The surface this binder covers on its target, a bacterial GNAT family N-acetyltransferase, is made up of a helix, the strand beside it and the neighbouring loops. Any effect on binding described here may be plausible, but it is only a prediction, since structures and outcomes alike are computed rather than measured.

Target sequence: MELRQITTGKMDFMDLLLLGDEQEDMVMKYLERGEMAALFDGEDAIALSVVTKEGENLWELKNIAVLPAFQGKGYGKQLVRFWQEKLEGKGILQVGTGETPKTMGFYMACGFQFSHRITDFFVHHYDHPIVEDGILLKDMVYFSYKL

Starting binder: SEVKELAQEIYEFLEENAEDFDPEFVKNMKEQVKYFIENGVPDIERLLEMVLQYLKDEKEEGSSGQ

This is the structural model for those sequences.
Amino acid sequence: MELRQITTGKMDFMDLLLLGDEQEDMVMKYLERGEMAALFDGEDAIALSVVTKEGENLWELKNIAVLPAFQGKGYGKQLVRFWQEKLEGKGILQVGTGETPKTMGFYMACGFQFSHRITDFFVHHYDHPIVEDGILLKDMVYFSYKL
Amino acid sequence: SEVKELAQEIYEFLEENAEDFDPEFVKNMKEQVKYFIENGVPDIERLLEMVLQYLKDEKEEGSSGQ
């Protein structure tokens, strides 16, 4: 797999972005200002991530997705590690995610720590119920990593 | 209490299955559970249940016991 930073044509990756964030207008809130990195199997992107700068010493992972056929192979962790290394010494990397065992466990395994929650985030910001791993998402939970 | 019982179950699962996981992973998970308890995070019982479920799922997908 080859990691590439994507600086133009980020809209071409919308199908993969929607795996990480199910609603296009939510993706569009950060896509243009975000930095995108993707993993390629030849010419096919099989995973991606988008990070934004939220303040002088604050960064946020806005989107991360791995194609289903490539999940469970460490590619998501590889993308997180890329940002942890690239941003070393630059403050805090945070992520807001659904309160499910799989996603919370993933970030804790990457060395992130629970930070806070935003009550009813998925209820208020999406036009349909969001279900992951059979769990109806309500609150967004934030995790942080000291860079 | 339910929190104490869940935390104990997580610690026992990690110790019983330590060879199935990366040592750094085991360390990080134990530290996270300790953080939840020491800081009194809201809805801690649900969070601990999710940690336990995650660990069980990872063992089933990634390894078997020796």

The binder's second helix lies against the target's Met108, Ala109, Gln113 and Phe114, while its third covers Glu99 to Met108. The binder ends at position 66, so every higher number here belongs to the target. Each trial edits the working design, the best so far.

What happens when the starting binder receives Met29Phe and Asp43Arg? The modelled interface improves greatly, and both edits enter the working design. In the second helix, Met29 touched only Met108, whereas the phenylalanine also covers Gly105 and Ala109, whose small size probably leaves room for a ring. In the loop that follows, Asp43 sat near the like-charged Glu99. Arginine instead forms salt bridges with Glu99 and Asp139 and rests against Arg117, despite their shared charge. Either edit could account for the gain.

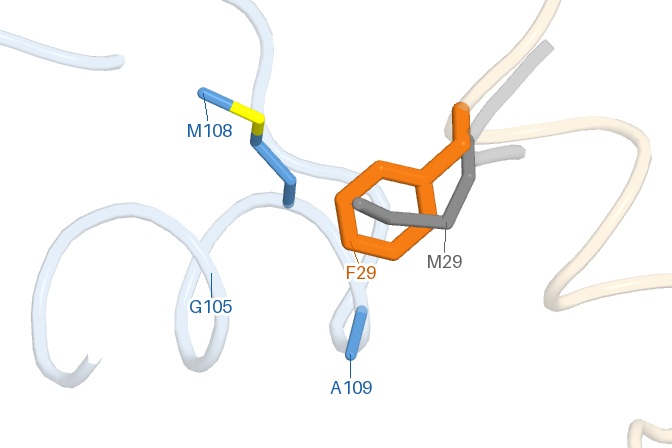
Met29Phe beside Gly105, Met108 and Ala109, with the old side chain gray, the new one orange and target residues blue. Here and below, any dashes link polar atoms that lie close in one sampled model; the text goes by what most predictions agree on, which may be fewer bonds.

How do Met50Glu and Val51Leu, both in the third helix, fare? The pair is predicted to be strongly deleterious and is dropped. Met50 lay across Glu99, Thr100, Pro101 and Met104, and Val51 against Met108, but the variant cannot be placed reliably. A carboxylate on a largely nonpolar patch next to Glu99 is a plausible cause, though leucine may contribute.

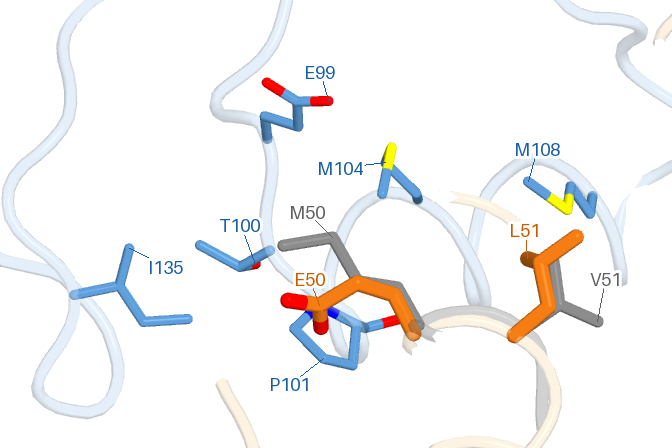
Met50Glu and Val51Leu laid onto the earlier pose, near Glu99, Pro101, Met104 and Met108.

What follows from Phe25Val with Tyr35His in the second helix? This variant is predicted to bind more tightly and becomes the working design. Valine keeps the contact phenylalanine had with Ala109. Histidine, like tyrosine, lies against Gln113 and Phe114, but adds a hydrogen bond to the Phe114 backbone. That bond may explain the gain, although neither edit is tested alone.

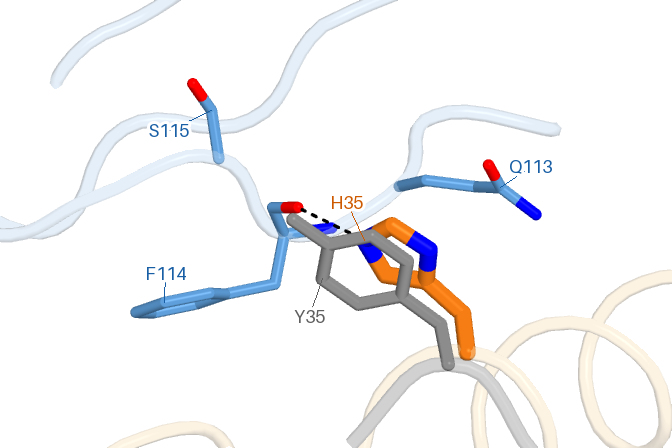
Tyr35His beside Gln113, Phe114 and Ser115.

And Val25Met together with Gln32Ile? The modelled interface deteriorates sharply. Methionine only grazes Ala109. In the second helix, isoleucine keeps glutamine's contacts with Met108 and Gln113, but has no polar group to maintain its hydrogen bond to the Phe114 backbone. New salt bridges, from the binder's Asp22 to Lys77 and Arg46 to Glu99, apparently do not compensate.

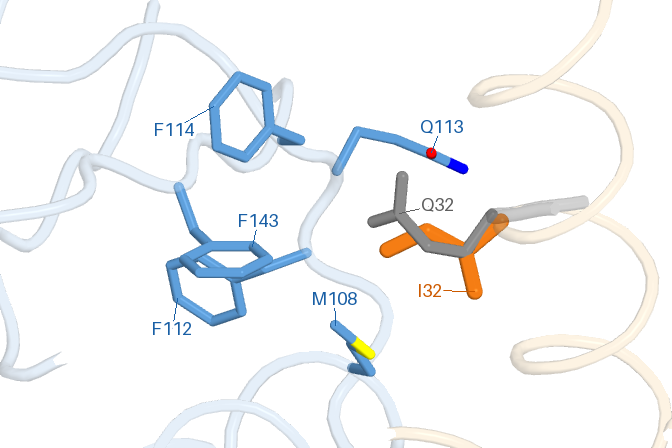
Gln32Ile among Met108, Gln113 and Phe114.

What is the effect of Val41Met in the loop and Tyr54Ile in the third helix? Binding is predicted to be much weaker. Methionine adds Met104 to valine's contact with Phe114. Tyr54 covered Pro101, Lys102 and Gly105, while isoleucine sits on Gly105, Phe106 and Ala109. The binder shifts, pulling Val25 and Asn28 off Ala109, which suggests that the ring helped hold it in position.

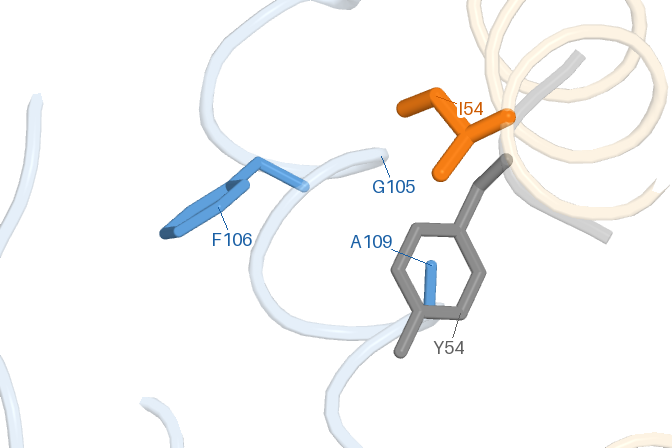
Tyr54Ile near Gly105, Phe106 and Ala109, with the old binder laid onto the new pose.

How does the design respond to His35Glu and Val51Leu? Together they are predicted to be highly deleterious. Glutamate makes no lasting contact, giving up histidine's packing on Gln113 and Phe114 and its backbone hydrogen bond. Leucine still touches Met108, so the visible loss is at position 35, although the blame may be shared.

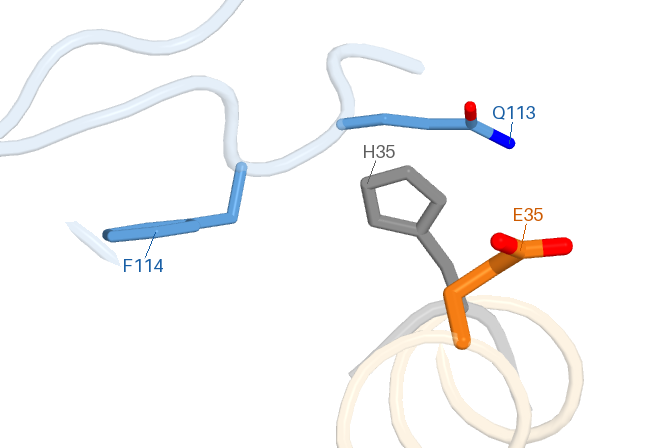
His35Glu beside Gln113 and Phe114.

What if Val51Leu is paired with Tyr54Phe? The modelled interface deteriorates. Leucine retains Met108, and phenylalanine retains Pro101, Lys102 and Gly105, so the contacts do not explain the decline.

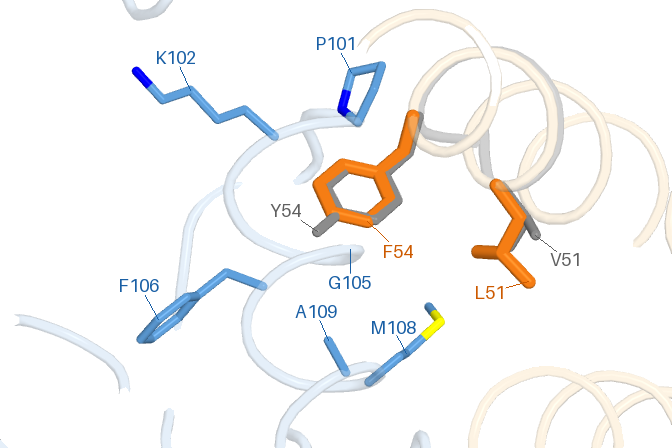
Tyr54Phe and Val51Leu near Pro101, Lys102, Gly105 and Met108.

What about Tyr54Phe with Glu38Arg? The combination is predicted to be neutral, and the working design stays unchanged. Position 38, in the second helix, has no steady contact with either charge. Phenylalanine loses Lys102 here but stays on Pro101 and Gly105. The tyrosine hydroxyl seems dispensable, which points to Leu51 as the likelier problem in the previous trial.

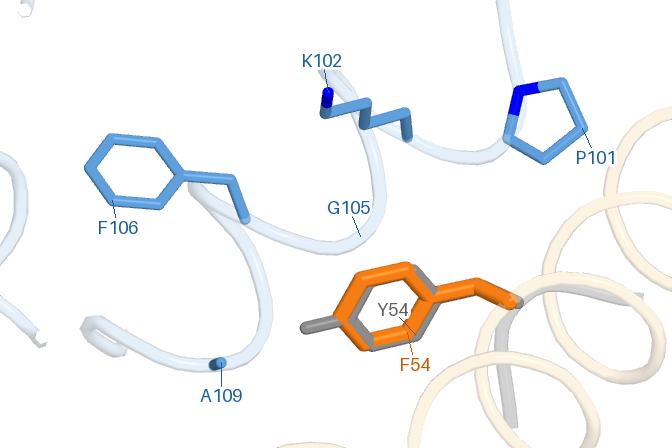
Tyr54Phe beside Pro101, Lys102 and Gly105.

Where do Leu47Ile and Val51Ala take the third helix? The variant is predicted to bind more weakly. Isoleucine still meets Met104 and Phe114, and alanine still meets Met108. With the same partners touched, the cause is uncertain, but altered branching and a smaller side chain may fit this nonpolar patch less snugly.

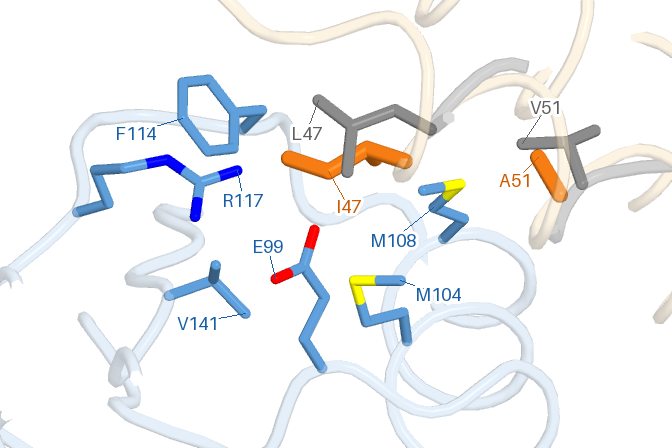
Leu47Ile and Val51Ala near Met104, Met108 and Phe114.

What comes of Phe29Tyr and Arg43Glu? The modelled interface deteriorates severely, and no dependable binding position emerges. Glutamate puts a negative charge where arginine paired with Glu99 and Asp139, so repulsion is likely. Tyrosine may also push a hydroxyl into the close fit against Gly105, Met108 and Ala109.

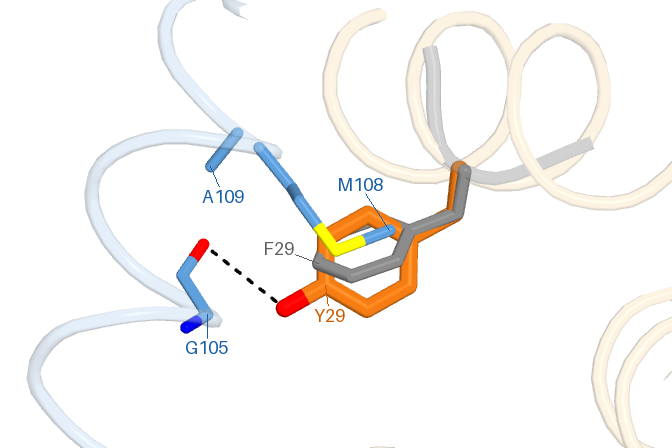
Phe29Tyr with Gly105, Met108 and Ala109.

How do Val25Arg and Tyr54Arg affect the design? They are predicted to weaken binding greatly. Arg25 replaces valine's packing on Ala109 with a hydrogen bond to its backbone. Arg54 leaves Pro101, Lys102 and Gly105 for Phe106 and Ala109. Again the binder moves when the ring is removed, with Phe29 losing Gly105 and Asn28 losing Ala109 and Gly111.

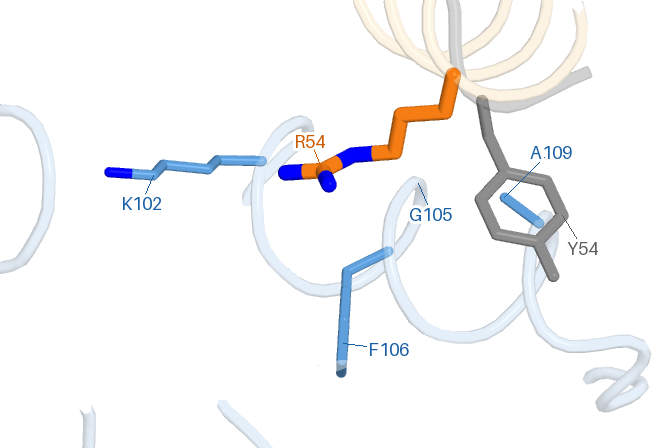
Tyr54Arg near Lys102, Gly105, Phe106 and Ala109, with the old binder laid onto the new pose.

What do Glu31Leu and Tyr54Phe do together? Predicted binding is about the same, and neither is kept. Position 31, in the second helix, only brushes Gln113 as either residue. Phenylalanine preserves tyrosine's contacts, supporting the idea that the ring matters more than the hydroxyl.

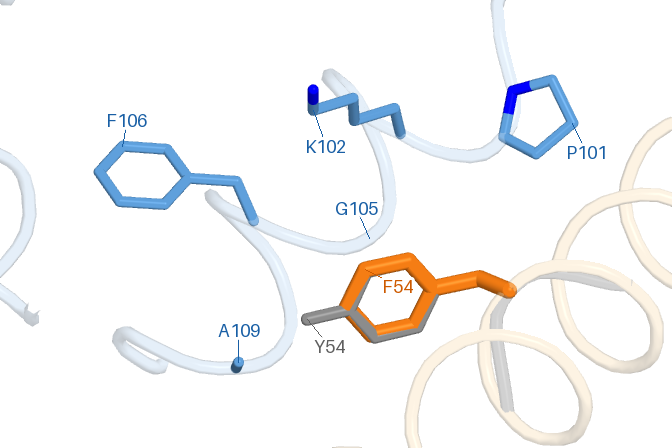
Tyr54Phe alongside Pro101, Lys102 and Gly105.

And Arg43His combined with Leu47Ala? This pair is predicted to be deleterious. Histidine still touches Arg117, but it is shorter and mostly uncharged, and the salt bridges to Glu99 and Asp139 disappear. Alanine no longer reaches Met104 or Phe114. The binder's Arg46 picks up Glu99, apparently without making up for these losses.

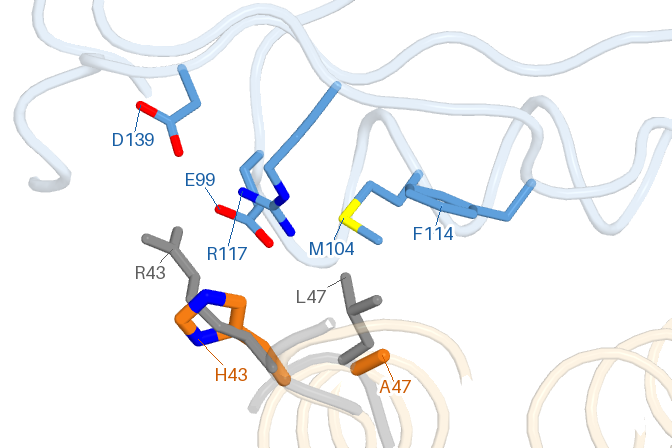
Arg43His and Leu47Ala near Glu99, Met104, Phe114, Arg117 and Asp139.

What is the result of Glu31Leu with Gln66Tyr, at the binder's tail? The modelled interface is essentially unchanged, and the edits are not adopted. Leu31 again just brushes Gln113. Tyrosine touches Phe106 as glutamine did, while the backbone hydrogen bonds move from Tyr75 and Gly76 to Gly74 and Tyr75. Such main-chain bonds probably depend little on the side chain.

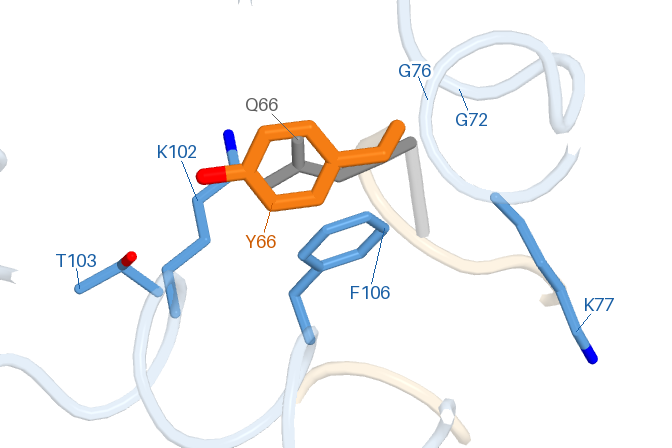
Gln66Tyr near Gly72, Gly76, Lys77 and Phe106.

How does the third helix take Met50His and Tyr54Met? Much weaker binding is predicted. Histidine touches only Lys102, abandoning methionine's patch from Glu99 to Met104. Met54 moves away from Pro101 and Lys102 onto Gly105, Phe106 and Ala109. The binder shifts and Val25 and Asn28 lose Ala109, much as in the Ile54 variant.

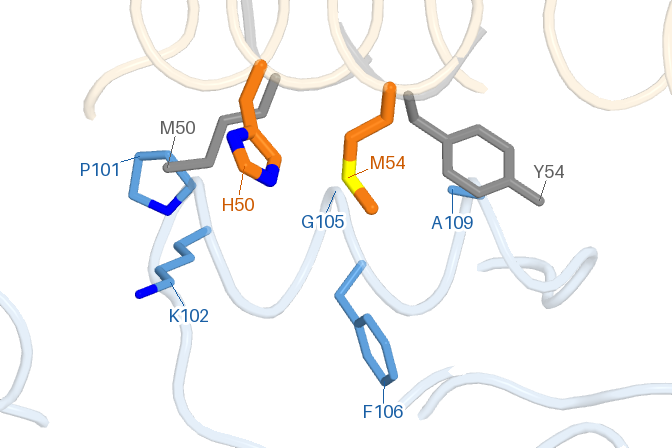
Tyr54Met and Met50His near Pro101, Lys102, Gly105 and Phe106, with the old binder laid onto the new pose.

What happens with Gln32Met and Gly65Arg? The modelled interface deteriorates substantially. Methionine adds packing on Phe114 and Phe143 to the existing Met108 and Gln113 contacts, but loses the hydrogen bond to the Phe114 backbone. In the tail, glycine only grazed Gly72, and Arg65 bonds backbone to backbone with Gly74. Given the Ile32 result, the missing polar group is the likelier cause, though neither edit is isolated.

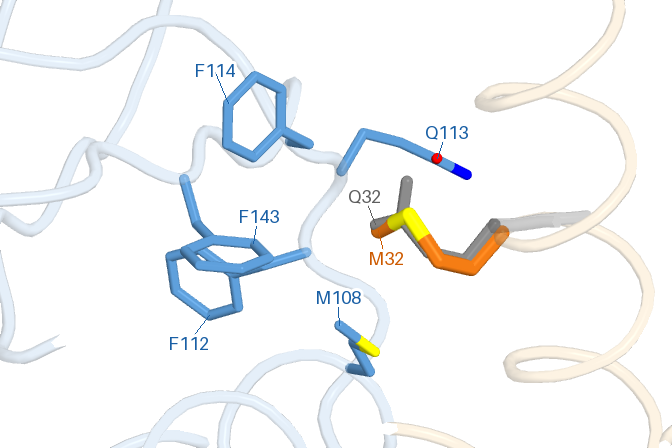
Gln32Met among Met108, Gln113, Phe114 and Phe143.

The best design overall carries Phe25Val, Met29Phe, Tyr35His and Asp43Arg, and is predicted to bind much more tightly than the starting binder.

Final sequence: SEVKELAQEIYEFLEENAEDFDPEVVKNFKEQVKHFIENGVPRIERLLEMVLQYLKDEKEEGSSGQ

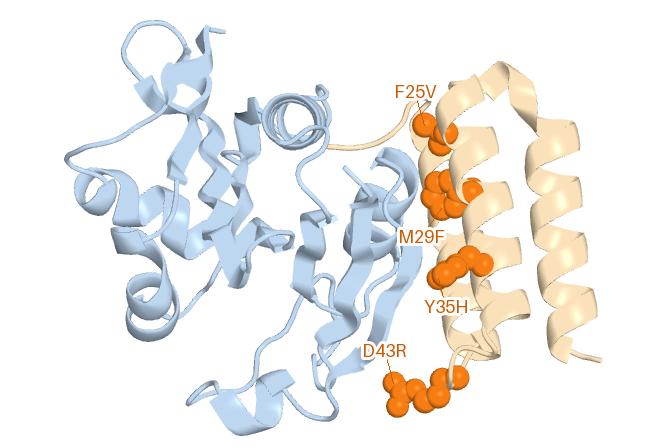
The final complex, with the target pale blue, the binder pale orange and side chains that differ from the start as orange spheres.

What does this target want from a binder? Along the target's helix, the predictions favor close nonpolar packing: phenylalanine at binder position 29 over Gly105, Met108 and Ala109, methionine at 50 by Pro101 and Met104, and tyrosine or phenylalanine at 54. Leu47 and Val51 complete this face, and valine suffices at 25. At the target's strand, they favor side chains that hydrogen bond to the Phe114 backbone, namely Gln32 and His35. Near Glu99 and Asp139, they favor arginine at 43. Positions 31, 38 and 66 appear tolerant of the changes tried.

Since edits came in pairs, the cautions are inferences. The predictions argue against acidic residues at 35, 43 or 50, nonpolar replacements at 32, resizing 47 or 51, and removing the ring at 54.